The target was a helix-turn-helix DNA binding domain protein.

Target sequence: MKLQNAAALAIVAVGAASLVQRERHQQQQNQVAVTQNQLEWLRHLTTHPDFAQLWKPEDLTVDEYIKLMHVNGLLCALSLRHRLGVLRGRPLRHCANWVMKHEYGRKYWERFGSYRVEEADVDGTAIAFNDAMSAAYDHERPCTTS

Starting binder sequence: QSVKELHEAAKKSPGALMKFNKVYTDLFGHISQRSAEAGLSEDKVDQIRYEVILNAPGMSYEEAYKFIDELVEKYK

Computed backbone of the complex, before any changes:
């Protein structure tokens, strides 16, 4: 390959790599922005009992609904950290186990877990996060021996 | 496809409640985008969020997005 052809090929390769890097960074920024909007919505809901009362399911008290929505916000934050690559493997399992040690972590997963799994559809990263949460739910099963 | 219909379903079903929360996440995204374009202060953005929370359950999806645009113009 002549020197000028090698230089042209290298310029094209750098250009392609730059485009891929820009797309990846844009997707990460979009994911952070969506999570921020989700957490802001949940913040308004959980800090204003009159809003919680307005939208809570019929079978829950305001207090129960607020506690479940706090867990929802926690899982959104953990899911983002997992998607960004800063929470994986053993640290992810430890965080998931911590959530499922708490009464409302377990209640959240019992009530909403199947819908989070369905929402993931074919998103491999969301599937992996949800698998970790499900495994933690099974691992932290309460002891019922009297 | 209205906020009103989803709100009523959310009272009865965890799946509908998850979808309802997602609709509000999307509405808050629209608020953030339009407010940034208009240069609104965070205090004004929070005021718009508050008004949307109170009023959107009575609206179609299209009406809620239009309402946000009107509020952004009001607080410009």
């Amino acid at each position: 390959m002549k020197l000028q052809n090698a230089a042209a090929l290298a310029i094209v390769a750098v250009g392609a790599a730059s485009l891929v890097q820009r797309e990846r960074h844009q997707q990460q920024q979009n994911q952070v922005a969506v999570t921020q909007n989700q957490l802001e919505w949940l913040r308004h809901l959980t800090t204003h009992p009159d809003f919680a009362q307005l939208w809570k399911p019929e079978d829950l008290t305001v207090d129960e609904y607020i506690k479940l929505m706090h867990v929802n916000g926690l899982l959104c934050a953990l899911s983002l950290r997992h998607r960004l690559g800063v929470l994986r493997g053993r640290p992810l399992r430890h965080c998931a186990n911590w959530v499922m040690k708490h009464e409302y972590g377990r209640k959240y997963w019992e009530r909403f877990g199947s819908y989070r799994v369905e929402e993931a559809d074919v998103d491999g990263t969301a599937i992996a996060f949800n698998d970790a949460m499900s495994a933690a739910y099974d691992h932290e099963r309460p002891c019922t021996t009297s | 496809q209205s906020v009103k219909e989803l709100h009523e379903a959310a009272k009865k079903s965890p799946g509908a409640l998850m979808k309802f929360n997602k609709v509000y996440t999307d509405l808050f995204g629209h608020i953030s985008q339009r407010s940034a374009e208009a240069g609104l202060s965070e205090d004004k953005v929070d005021q718009i969020r508050y008004e949307v929370i109170l009023n959107a359950p009575g609206m179609s999806y299209e009406e809620a997005y239009k309402f946000i645009d009107e509020l952004v113009e009001k607080y410009k």

Every structure and binding verdict here came from a computed prediction of the interface, not from measurement.

## Design 1: Y50K

Let's begin in the binder's third helix, where Y50 rested against target F51. With Y50K introduced, binding was predicted to improve. The lysine only grazed target H44, while binder D46 gained a hydrogen bond to that histidine, so the benefit may have been indirect. Y50K was carried forward.

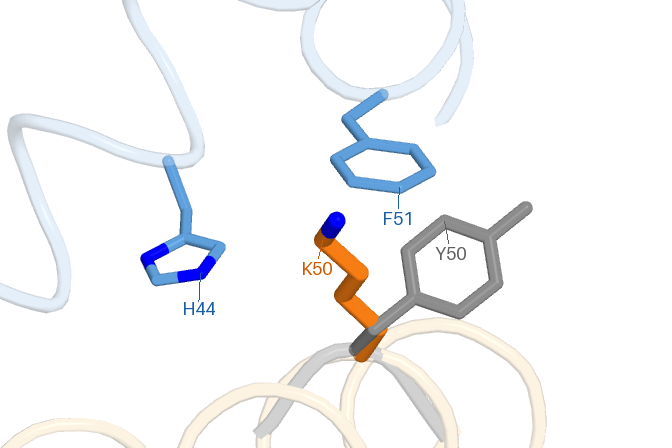
Y50K beside target H44 and F51, with the old side chain in gray, the new one in orange and the target's residues in blue. These views use one predicted model apiece and draw its polar contacts as dashes; only those that persist from model to model count as bonds in the text.

## Design 2: K11Y

K11Y replaced a first-helix lysine whose backbone hydrogen-bonded to that of target E58. Predicted binding was far weaker than for the best design so far. No reliable bound arrangement emerged, so there were no contacts to explain the drop. K11 stayed.

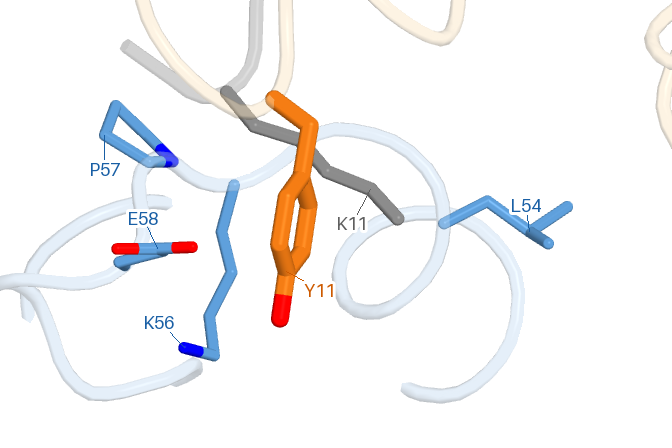
K11Y with target L54, K56, P57 and E58.

## Design 3: F20D

In the binder's second helix, F20 lay against target W41 and W55. The computed verdict on F20D was sharply reduced binding. The binder could not be placed with confidence, but a charge would plausibly be costly between those tryptophans, where it would have to shed water. The mutation was dropped.

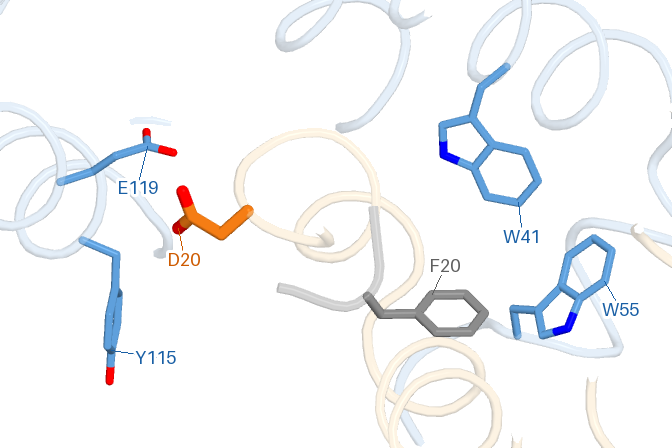
F20D, laid onto the earlier design's pose, with target W41, W55, Y115 and E119.

## Design 4: M18Y

On the same helix, M18 touched target F112. With M18Y in the binder, predicted binding improved greatly. The tyrosine kept F112, reached target Y115, R116 and E119, and hydrogen-bonded to E119. A broad ring with a polar tip probably suited this partly aromatic, partly charged patch. Elsewhere, binder K11 gained a hydrogen bond to the backbone of target L54. M18Y joined Y50K.

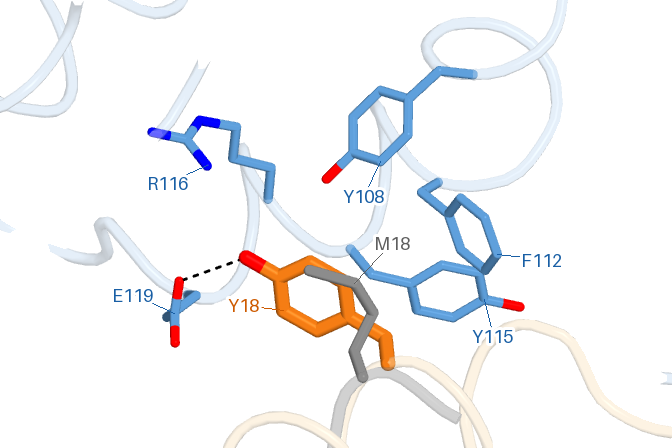
M18Y among target Y108, F112, Y115, R116 and E119.

## Design 5: K11E

K11E reversed the charge of the lysine that now bonded to the backbones of target L54 and E58 and leaned on E58. Modelled binding fell far below that of the best design so far. The glutamate kept the backbone bond to E58 but lost the one to L54, and its negative charge probably repelled E58. It was not kept.

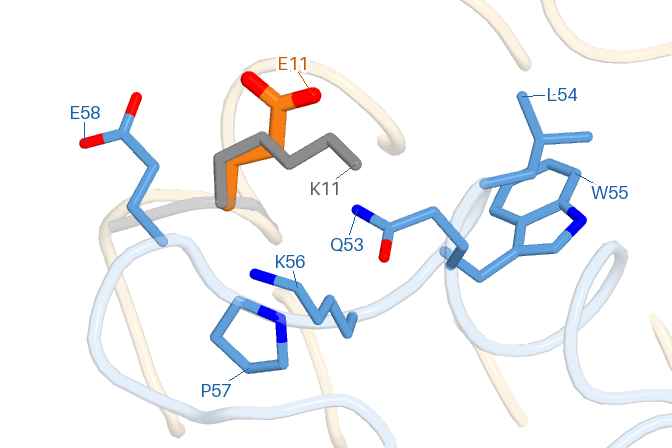
K11E along the target stretch from Q53 to E58.

## Design 6: F20L

Back in the second helix, binder F20 now rested on target W55. The predicted verdict on F20L was essentially unchanged binding. Leucine touched the same tryptophan, which suggested that this contact did not require an aromatic ring. The best design so far remained Y50K+M18Y.

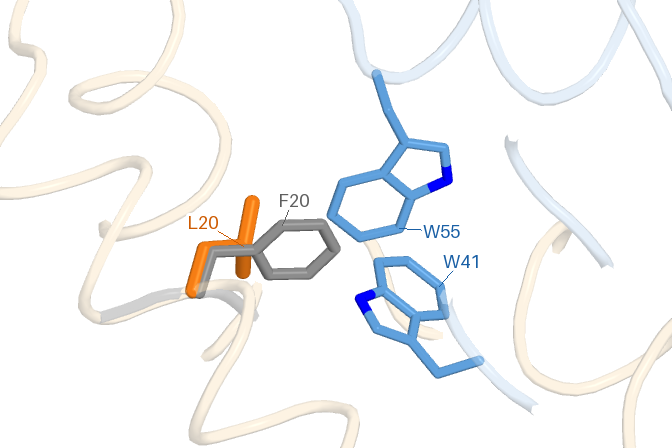
F20L beside target W41 and W55.

## Design 7: Y18L

Binder Y18, remember, spanned target F112, Y115, R116 and E119. Introducing Y18L was predicted to weaken binding. Leucine held on to the two aromatic residues but lost R116 and E119, hydrogen bond included. Nonpolar contact alone apparently served only part of this patch, and the tyrosine stayed.

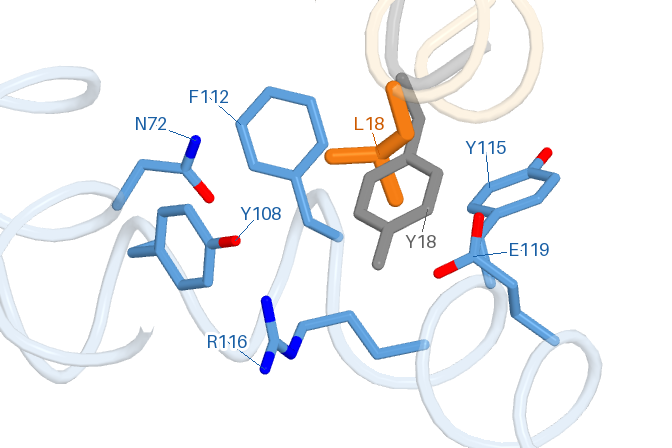
Y18L with target residues including F112, Y115, R116 and E119.

## Design 8: K11D

K11D put a short acid in place of the first-helix lysine that engaged target L54 and E58. Binding looked far weaker in the prediction than for the best design so far. Aspartate bonded to the E58 backbone but lost L54, and binder K12 slipped off E58. As with glutamate, neighbouring negative charges were the likely trouble, so K11 remained.

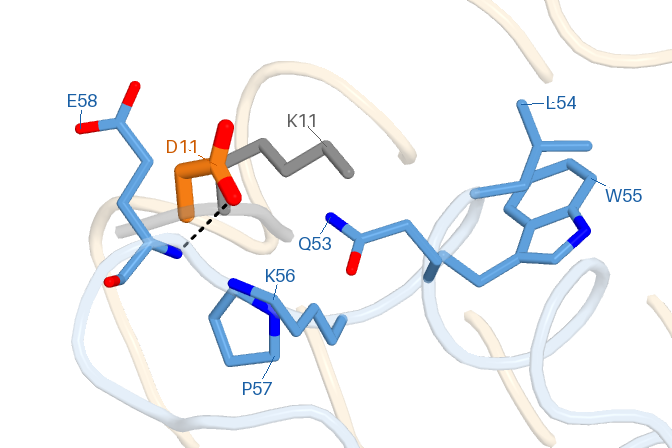
K11D beside target residues Q53 through E58.

## Design 9: F28N

Farther along the second helix, binder F28 pressed against target E40 and W41. For F28N, the computed verdict was much reduced binding. Asparagine traded both contacts for a hydrogen bond to the backbone of target N37. That bond seemingly could not replace the broad face of a ring against tryptophan, and F28 was retained.

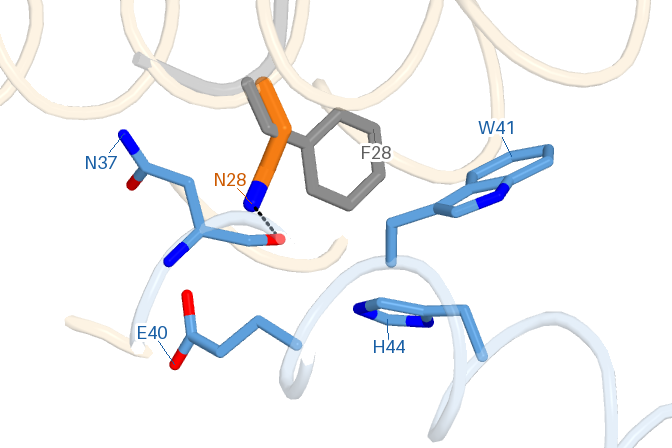
F28N with target N37, E40, W41 and H44.

## Design 10: R49N

In the third helix, binder R49 lay along target E40 and H44 and formed a salt bridge with E40. With R49N introduced, predicted binding weakened greatly. The short, neutral asparagine still touched H44 but lost E40, probably leaving that acid without a positive partner close to the binder's own acidic D46. The arginine stayed.

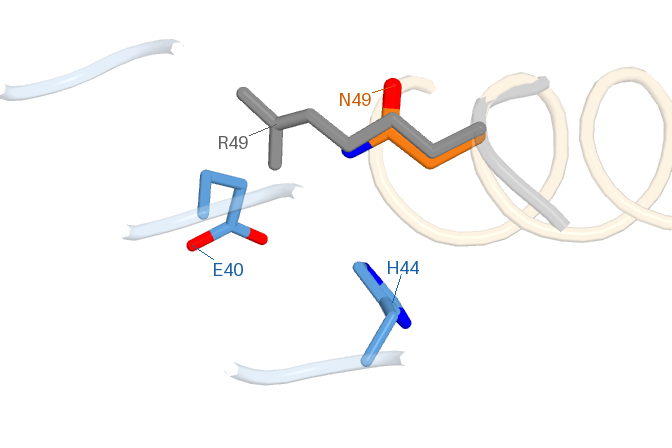
R49N beside target E40 and H44.

## Design 11: V3F

V3F enlarged a first-helix residue that only brushed target W55. Its expected binding was lower than for the best design so far. The phenylalanine found no lasting contact, while binder K11 lost its bond to target L54 and binder K22 left target E119. The bulk may have shifted the binder, though the contacts gave no direct explanation. V3F was set aside.

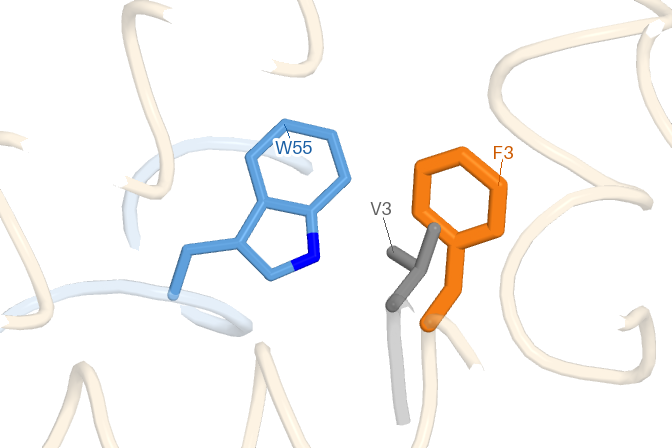
V3F with target W55.

## Design 12: H7W

One turn along, binder H7 hydrogen-bonded to the backbone of target L54 and sat against W55. The modelled verdict on H7W was greatly reduced binding. Tryptophan touched both residues, but neither it nor binder K11 bonded to that backbone. The site appeared to favor a compact hydrogen-bonding side chain over extra surface, and H7 was kept.

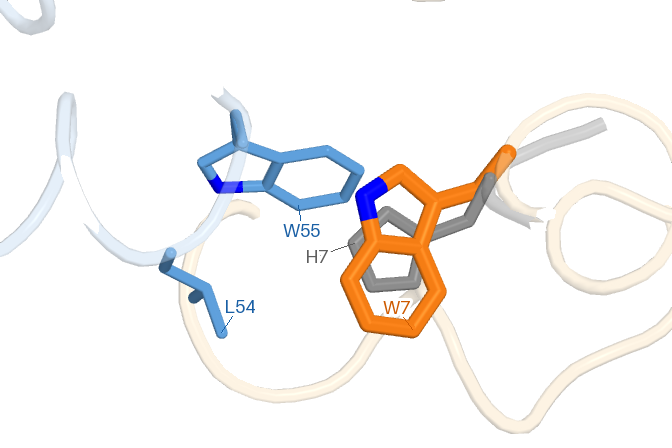
H7W beside target L54 and W55.

## Design 13: L17F

Binder L17, in the second helix, nestled among target P57, Y65 and F112. Introducing L17F weakened predicted binding. The ring kept Y65 and F112 and reached target M69, but gave up target P57. Leucine's smaller, branched shape probably fitted this nonpolar spot better, and it stayed.

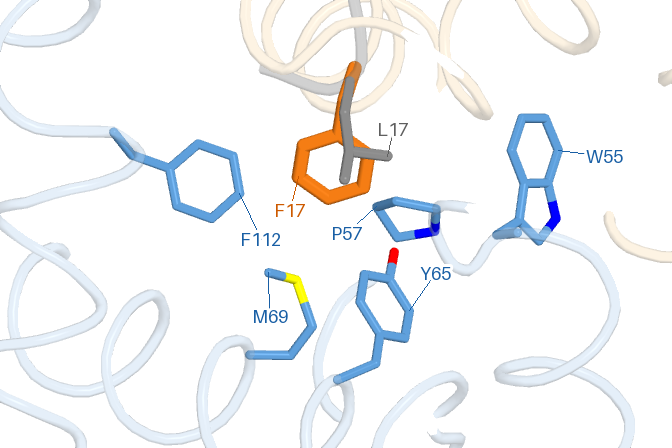
L17F among target W55, P57, Y65, M69 and F112.

## Design 14: G15N

G15N added a side chain early in the second helix, where glycine made only glancing contact with target Y115. Computed binding was far lower than for the best design so far. Asparagine settled against Y115, but binder K11 lost its bond to target L54 and binder K12 lost target E58. Perhaps the added bulk pushed the binder away from that stretch. Glycine remained.

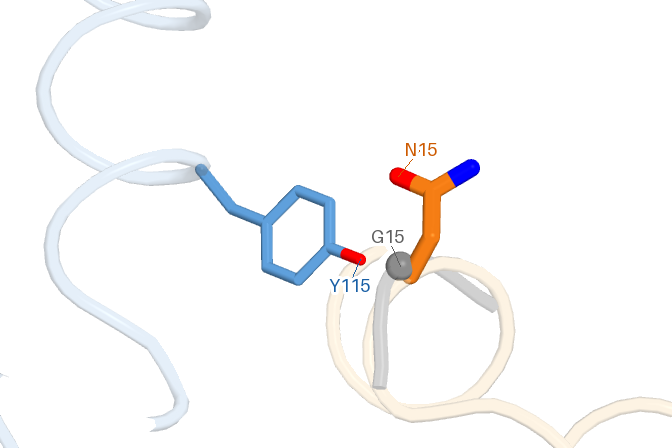
G15N next to target Y115.

## Design 15: H7R

Now back to binder H7, which touched target W55 and bonded to the backbone of target L54. The predicted verdict on H7R was reduced binding. Arginine preserved both interactions, which may be why it cost less than tryptophan. But binder K11, K22 and K50 each lost an interaction, hinting that the longer side chain disturbed the wider fit. Histidine stayed.

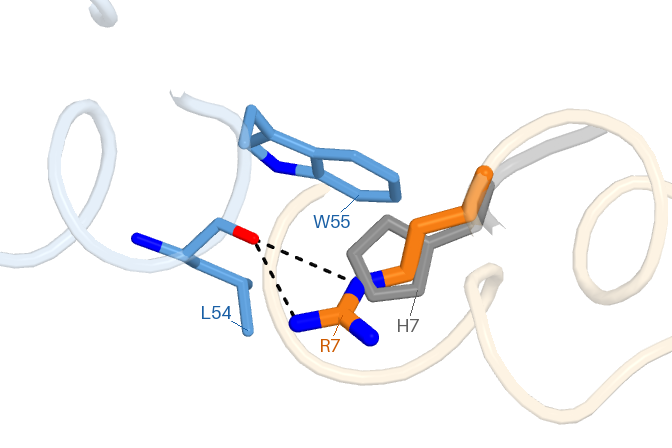
H7R with target L54 and W55.

## Design 16: D46L

Binder D46, in the third helix, sat near the like charge of target E40, formed a salt bridge with R43 and hydrogen-bonded to H44. With D46L in place, binding was expected to weaken sharply. Leucine merely skimmed R43 and H44. Those polar bonds were apparently worth more than any relief from repulsion, and D46 was retained.

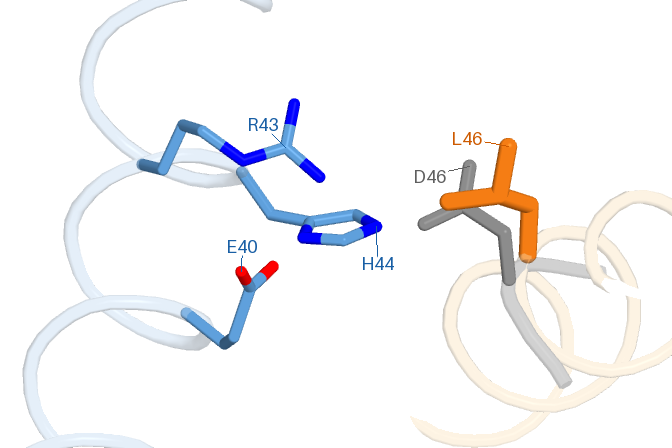
D46L beside target E40, R43 and H44.

## Design 17: Y24M

Y24M replaced a second-helix tyrosine that lay against target W41 and W55. Predicted binding was stronger than for the best design so far. Methionine kept only W41, and binder K11 lost its bond to target L54, so the contacts did not explain the gain. A flexible side chain may simply have fitted W41 more comfortably. Y24M was carried forward.

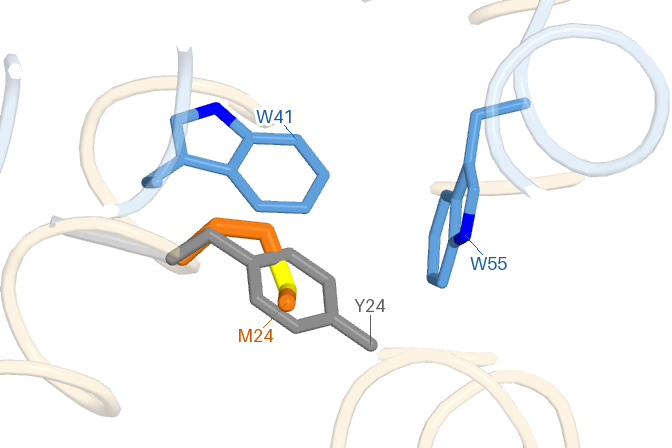
Y24M with target W41 and W55.

## Design 18: F20A

With M24 a turn away, binder F20 touched target W41 and W55. The computed verdict on F20A was improved binding. Alanine still met W55, binder M24 now reached it too, and binder K11 bonded to the backbones of target L54 and K56, although binder L17 lost target Y65. A small nonpolar residue probably let its neighbours settle closer without the charge that aspartate had brought. F20A was kept.

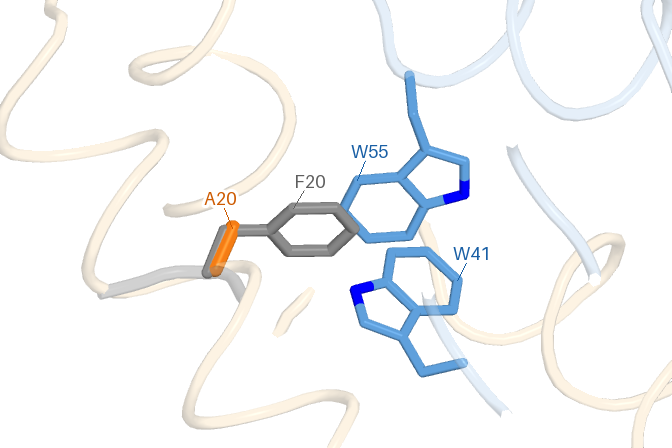
F20A beside target W41 and W55.

## What the predictions favored

The best design overall was M18Y+F20A+Y24M+Y50K, with a confidently modelled interface and far better predicted binding than the start.

Its sequence: QSVKELHEAAKKSPGALYKANKVMTDLFGHISQRSAEAGLSEDKVDQIRKEVILNAPGMSYEEAYKFIDELVEKYK

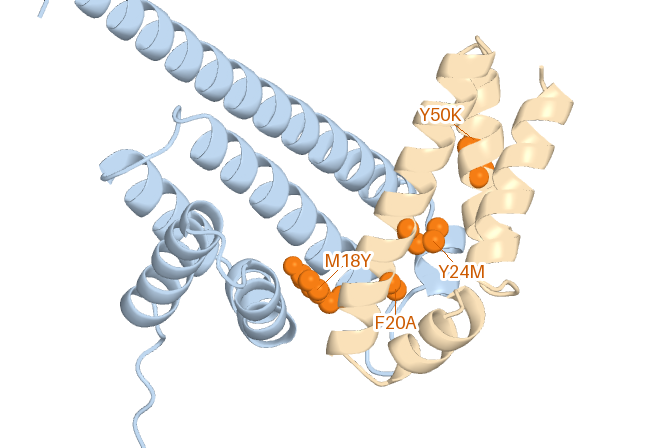
The whole final complex, with the target in pale blue, the binder in pale orange and the side chains of M18Y, F20A, Y24M and Y50K as orange spheres.

So what did this target want from a binder? Around target W41 and W55, the predictions favored nonpolar side chains of well-matched size: a ring at binder position 28, flexible methionine at 24 and small alanine at 20, though alanine was tried only alongside M24. Near target F112 and Y115, they favored leucine at 17, glycine at 15 and especially tyrosine at 18, whose hydroxyl could reach target E119.

Polar interactions flanked that core. In the first helix, binder H7 and K11 bonded to the target's backbone between L54 and E58. In the third, binder R49 paired with target E40 and binder D46 with target R43 and H44, while lysine was preferred to tyrosine at 50.

The predictions argued against acids at binder positions 11 and 20, tyrosine at 11, extra bulk at 3, 7, 15 and 17, and giving up either the ring at 28 or the salt bridges at 46 and 49.